Scientist: This site poses a mixed chemical problem. Part of it is greasy, part is helix surface carrying both a negative and a positive charge, and part is a loop of small and polar residues. One compact binder has to suit all three. The target is an EthD domain-containing protein from Myxococcia, perhaps one domain of it, and the binder is a nanobody. Both chains are numbered sequentially.

Target sequence: MITTITFVKMLPGFSRDAFYERWCEHARDLDLRDHPEITLNRLRMFAEGSEYLGMAENHWPDQASLDAAIRWYETPEGQAHQKDLDTFMDTANSPTMIVSHEVEVSNERGVEWKARPGRMT
Starting binder sequence: EVQLVESGGGLVQAGGSLRLFCAASGFTVSDYGMAWLRQAPGKRREWVALISRSGSTEYADSVKDRFTISRDNAKNTVSLQMNSLKPEDTAIYFCARKLLYGYDLWGQGTQVTVSS

How does the starting design meet the site?

Colleague: First, a caution: the structures and the binding outcomes are all computed, and nothing here has been measured. In the model, binder L99, L100 and Y101, in CDR3, cover the greasy part, which includes target L66, I70 and I98. Next to them, binder K98 hydrogen-bonds target Q82. In CDR2, binder S52 and R53 sit by target E74, with R53 also close to target R71. Framework R44 forms a salt bridge with target D90, and R45 hydrogen-bonds around A92 and N93. This design is the first baseline.

Scientist: Take S56T+E58Y+K98F. Does this triple substitution strengthen how the binder holds onto the target?

Colleague: No, predicted binding gets much weaker, so the baseline stays. S56 has no steady target contact at the start, E58 only grazes target Q79, and K98 hydrogen-bonds Q82. With all three changed, the model finds no dependable placement, so there are no new contacts to read. Phenylalanine can't replace lysine's hydrogen bond, which may contribute, but this round can't separate the three.

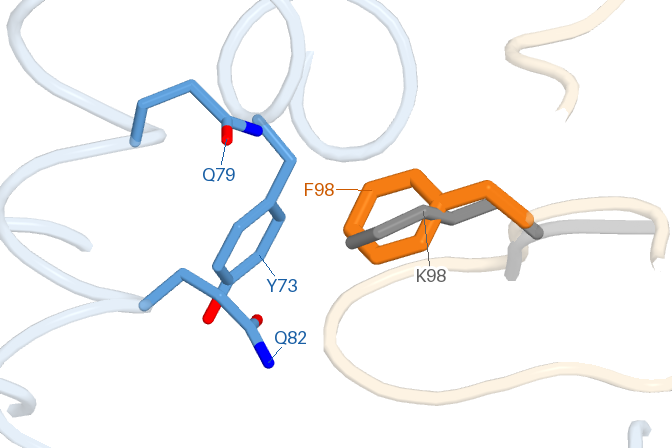
Close-up of K98F, with the old side chain in gray, the new one in orange and target residues Y73, Q79 and Q82 in blue. Only one of the repeated predictions is pictured each time, with dashes for its possible hydrogen bonds; the text goes by what most predictions agree on, which may be fewer bonds.

Scientist: Is the S52A variant predicted to strengthen or weaken binding?

Colleague: Neither; predicted binding stays about the same, and the baseline is unchanged. S52 is in CDR2 against target E74, and the alanine keeps that contact. The serine hydroxyl probably contributes little here.

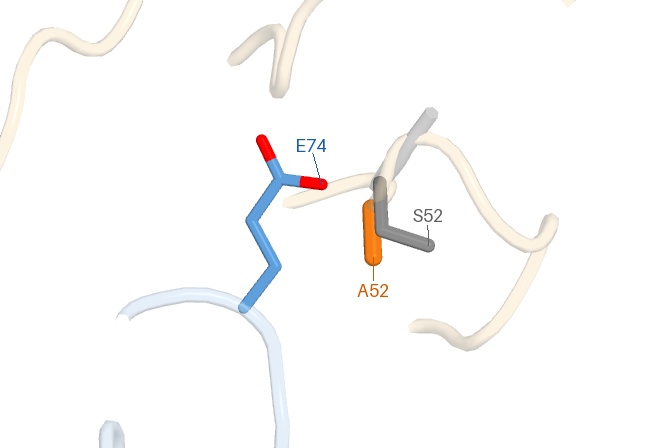
Close-up of S52A beside target residue E74.

Scientist: My supervisor wants this one checked: is G33I+L50E+G102R a better binder than the baseline?

Colleague: No, it's predicted to be a far poorer one, and it isn't carried forward. G33, in CDR1, lies near target E74; L50, in CDR2, has no steady contact; G102, in CDR3, lightly meets target T91, S94 and T96. The changed binder has no reliable predicted placement. Two bulky side chains replace glycines and a charge replaces a greasy leucine, so any of the three could be responsible.

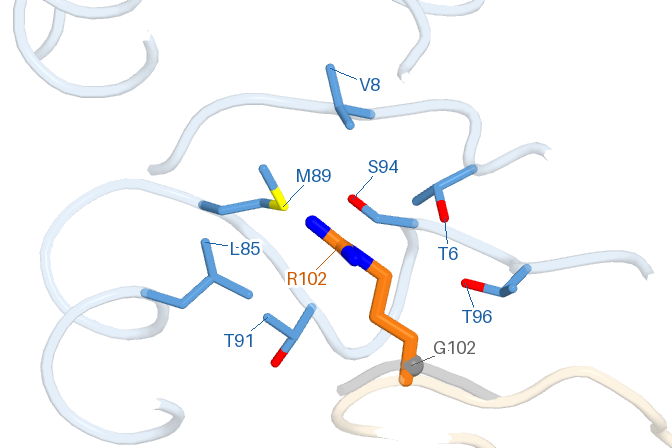
Close-up of G102R, with target residues T6, V8, L85, M89, T91, S94 and T96.

Scientist: Does E58Y, on its own, strengthen how the binder holds onto the target?

Colleague: Yes, it's predicted to strengthen binding, and it becomes the new baseline. E58, in CDR2, only grazes target Q79. Y58 rests against both E74 and Q79, and its side chain hydrogen-bonds the backbone of E74. A likely reason is that a large aromatic with a hydroxyl suits this spot better than a negative charge near the target's own glutamate.

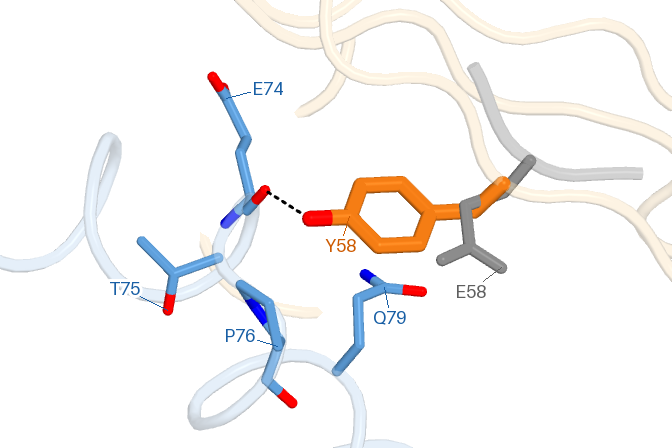
Close-up of E58Y, with target residues E74, T75, P76 and Q79.

Scientist: With Y58 in place, is S52V predicted to strengthen or weaken binding?

Colleague: Neither; it's expected to bind about as well as the baseline, which stays put. V52 still sits against target E74. Around it, R53 gains contact with E74 while Y58 loses its packing there, so the contacts shift without a clear net gain.

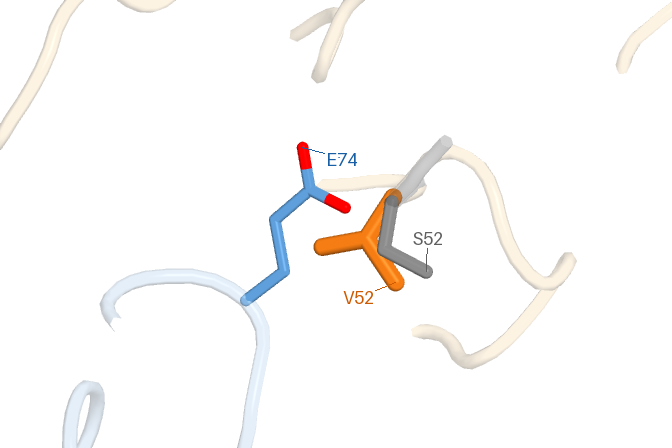
Close-up of S52V beside target residue E74.

Scientist: And S52T? Is that a better binder than the baseline?

Colleague: No, they're predicted to be on par, so the baseline stands. T52 keeps the contact with target E74, and R53 now touches E74 too. Threonine is only slightly larger than serine and still polar, so a small effect is unsurprising.

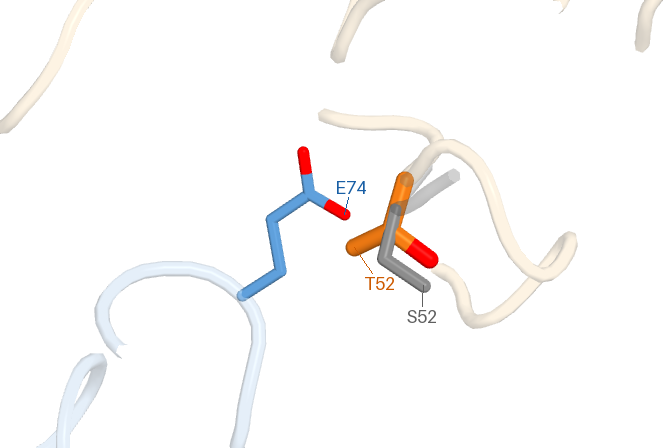
Close-up of S52T beside target residue E74.

Scientist: Moving to CDR3, does L99Y strengthen how the binder holds onto the target?

Colleague: No, predicted binding gets much weaker, and L99 is kept. Yet the listed contacts don't explain it: Y99 still meets target I70, T96 and I98, just as L99 does. One possibility is that the tyrosine's extra size and hydroxyl fit poorly in largely greasy surroundings.

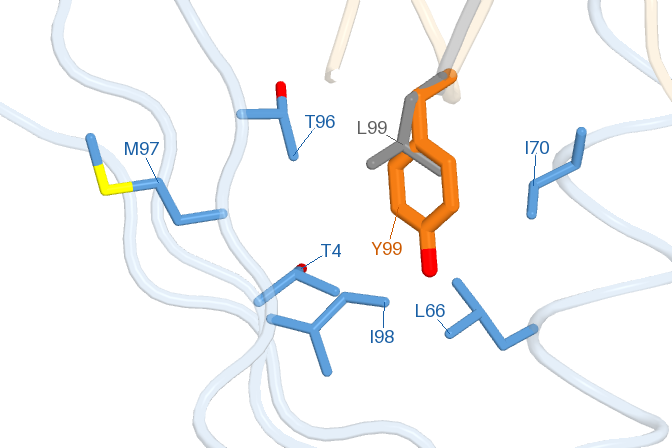
Close-up of L99Y, with target residues T4, L66, I70, T96, M97 and I98.

Scientist: Is Y32K+G102Q+D104N predicted to strengthen or weaken binding?

Colleague: It's predicted to weaken it greatly, and the baseline doesn't move. All three residues have only light contacts: Y32, in CDR1, with target E74; G102 with T91, S94 and T96; D104, in CDR3, with T96. The model again gives no trustworthy placement. Glutamine adds bulk where glycine has none, which may matter, but the round doesn't isolate it.

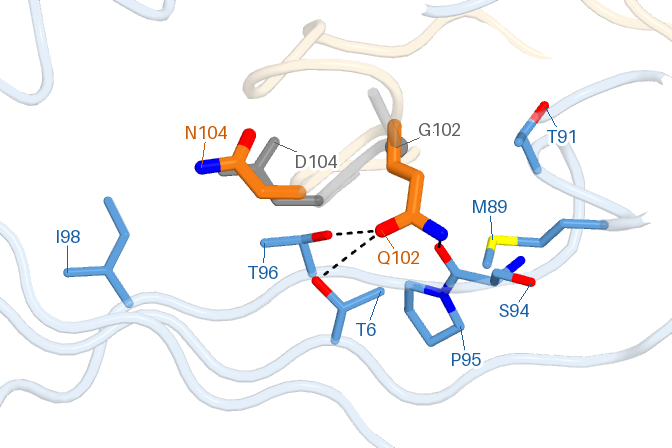
Close-up of G102Q and D104N, with target residues T6, M89, T91, S94, P95, T96 and I98.

Scientist: Is the S52D+L99F+Y101E version a better binder than the baseline?

Colleague: No, it's predicted to be a poorer one, and it's set aside. D52 brings a negative charge up to target E74. F99 keeps the old leucine contacts and adds T4 and L66. E101 hydrogen-bonds Y73 but gives up Y101's contacts with T6, M89 and T91. Y58 also loses its hydrogen bond at E74. Like charges at E74 and a charge in place of an aromatic are both plausible causes, and F99's own effect stays unknown.

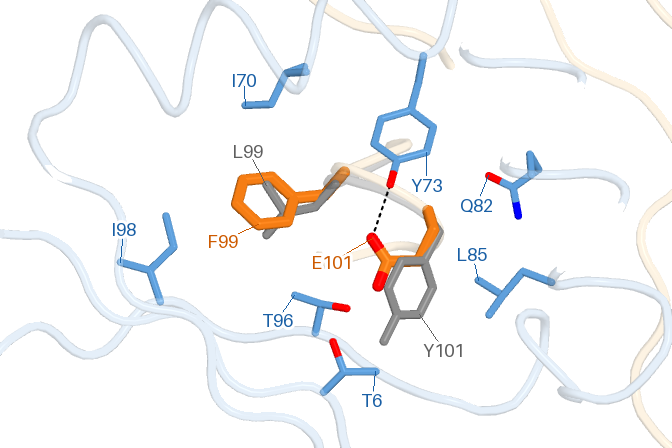
Close-up of Y101E and L99F, with target residues T6, I70, Y73, Q82, L85, T96 and I98.

Scientist: Back to position 52: does S52I strengthen how the binder holds onto the target?

Colleague: No, binding is predicted to get weaker, so S52 remains in the baseline. I52 still touches target E74, but three hydrogen bonds to that residue vanish: those from the backbones of G33 and R53, and the one from Y58's side chain. Isoleucine is bulkier than alanine, threonine or valine, all roughly neutral here, so size is a reasonable suspect.

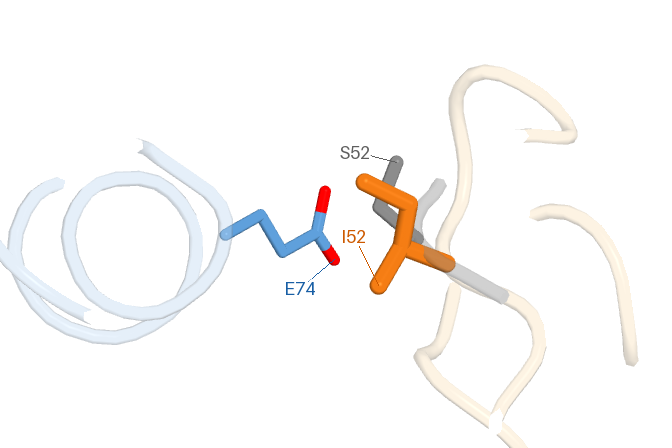
Close-up of S52I beside target residue E74.

Scientist: Is K98H+Y101G+Y103A predicted to strengthen or weaken binding?

Colleague: It's predicted to weaken it, and nothing carries forward. H98 loses the lysine's hydrogen bond to target Q82. G101 keeps only a backbone hydrogen bond to Q82, without the tyrosine's broad contacts. A103 keeps its backbone pairing with T96 but no longer rests on A92. Framework W47 picks up contacts with T91, which evidently don't compensate. The loss of two aromatic side chains probably hurts, though the shares can't be divided.

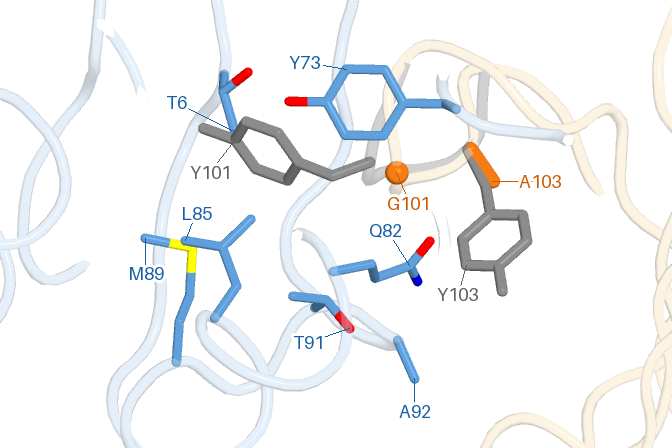
Close-up of Y101G and Y103A, with target residues T6, Y73, Q82, L85, M89, T91 and A92.

Scientist: Is the Y32V version a better binder than the baseline?

Colleague: No, the two are predicted to be on par, and the baseline stays. Y32 touches target E74 only lightly, and so does V32. With so little contact to lose, the side chain seems to matter little.

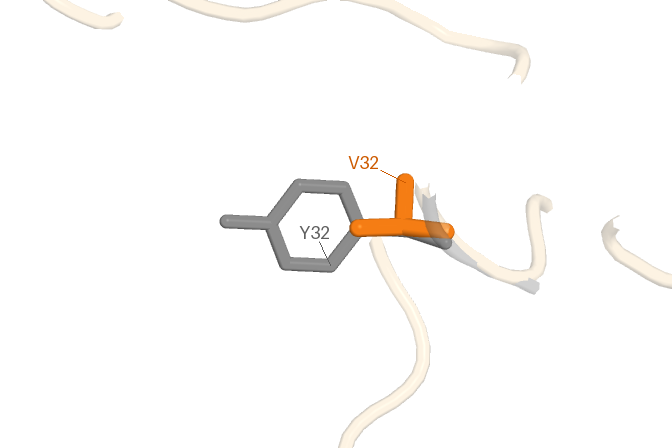
Close-up of Y32V, where no target residue is close enough to be drawn.

Scientist: Does S52I+L100W+Y103A strengthen how the binder holds onto the target?

Colleague: No, predicted binding is far weaker, so the baseline holds. L100 fills a greasy spot formed by target T4, W60, L66, A69, I70 and Y73. W100 keeps W60 and Y73 but shifts to I38 and N58, losing the rest. A103 again gives up A92, and Y58 loses its contacts with E74. S52I is already unfavorable alone; tryptophan may simply be too large for leucine's place, but that isn't isolated.

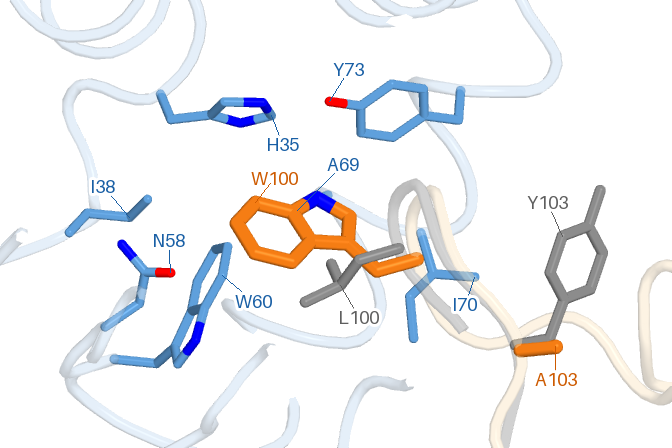
Close-up of L100W and Y103A, with target residues H35, I38, N58, W60, A69, I70 and Y73.

Scientist: Is G33A+S52V+R53T predicted to strengthen or weaken binding?

Colleague: It's predicted to strengthen it, and all three join the baseline. A33 now rests on target E74, though the backbone hydrogen bond from position 33 is gone. V52 keeps its E74 contact. R53 sits near the like-charged R71; T53 leaves that behind, keeps its backbone hydrogen bond to E74 and adds one from its side chain. Relieving that repulsion may help. S52V is neutral by itself, so the gain more likely involves the other two, but they aren't tested separately.

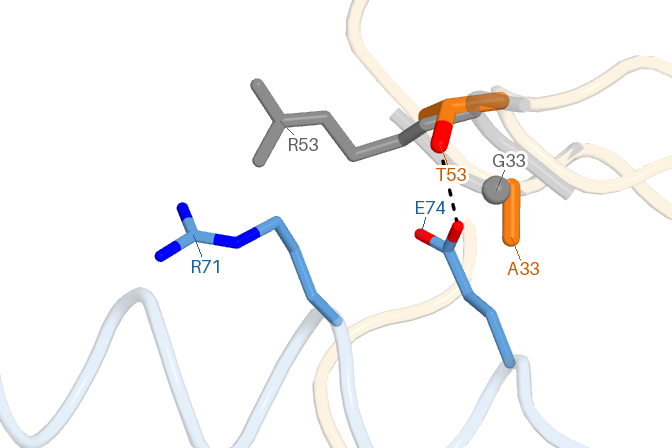
Close-up of R53T and G33A, with target residues R71 and E74.

Scientist: On that new baseline, is D104E a better binder?

Colleague: No, it's predicted to be on par, and D104 stays. E104 touches target T96 as lightly as D104 does, and R45 gains a hydrogen bond to the backbone of A92. The charge is the same and only the length differs, which fits a small effect.

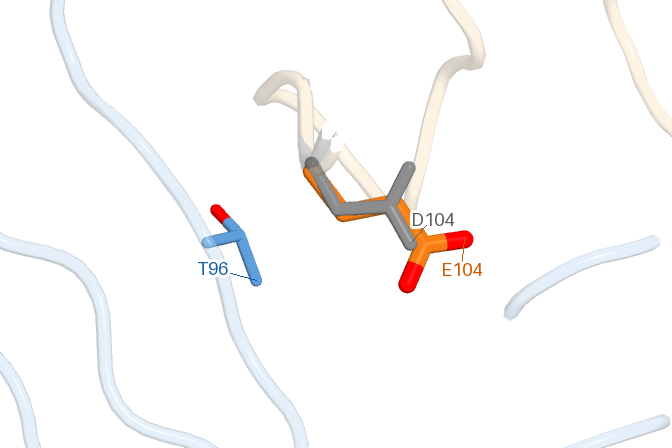
Close-up of D104E beside target residue T96.

Scientist: Does D104S strengthen how the binder holds onto the target?

Colleague: Yes, it's predicted to strengthen binding, and it becomes the baseline. S104 itself still only brushes T96. The changes are in its neighbors: Y103 reaches T91 and pairs backbone to backbone with S94, and W106's side chain hydrogen-bonds the backbone of A92. Removing the negative charge may help, since D104E keeps it and gains nothing clear.

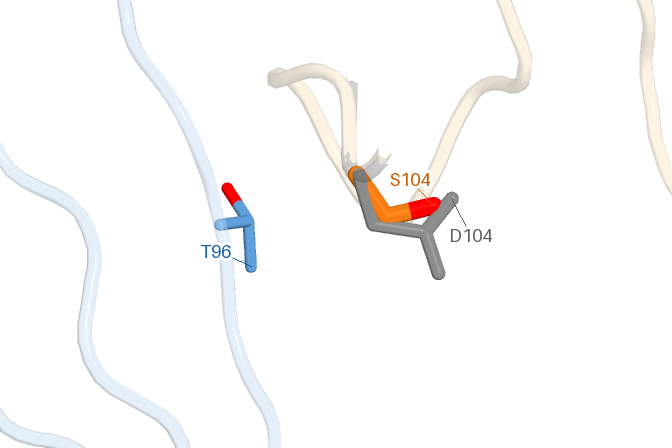
Close-up of D104S beside target residue T96.

Scientist: So which design is best overall, and what does it say about this target?

Colleague: The best is this D104S baseline, which carries G33A+S52V+R53T+E58Y+D104S and is predicted to bind far better than the start.

Final binder sequence: EVQLVESGGGLVQAGGSLRLFCAASGFTVSDYAMAWLRQAPGKRREWVALIVTSGSTYYADSVKDRFTISRDNAKNTVSLQMNSLKPEDTAIYFCARKLLYGYSLWGQGTQVTVSS

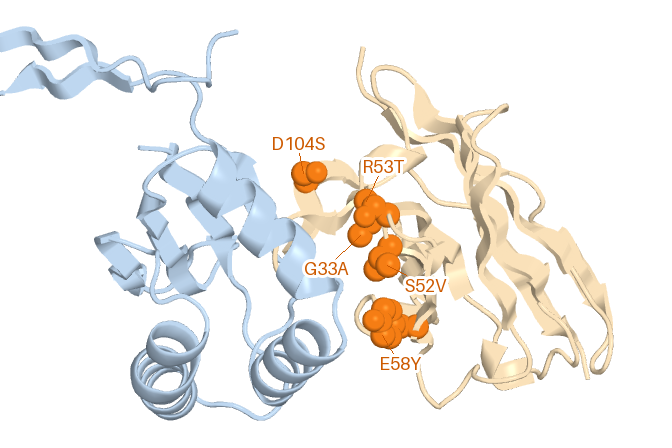
The whole final complex, with the target in pale blue, the binder in pale orange and the side chains that differ from the start as orange spheres.

Scientist: What does this target want from a binder, then?

Colleague: The predictions favor greasy side chains in the middle of CDR3. Leucine at 99 is the clearest case, because tyrosine alone costs a lot there. Leucine at 100 and tyrosines at 101 and 103 also look worth keeping, though their replacements are only tested in combinations. The same doubt covers K98, which hydrogen-bonds Q82, and G102, where both larger side chains appear in failing sets.

Around target E74, the predictions favor tyrosine at 58 and a small or modest side chain at 52: alanine, threonine and valine are tolerated, isoleucine is not, and aspartate appears only in a weaker combination. Alanine at 33 and threonine at 53 look good as a set with V52. Position 32 seems forgiving, at least toward valine.

Near the target's 91–96 loop, serine at 104 is favored over aspartate or glutamate. Framework R44, R45 and W106 contact this side too, but they are never varied, so their importance is only suggested by the contacts. Above all, avoid adding negative charge beside E74, positive charge beside R71, or excess bulk in spots that are already filled.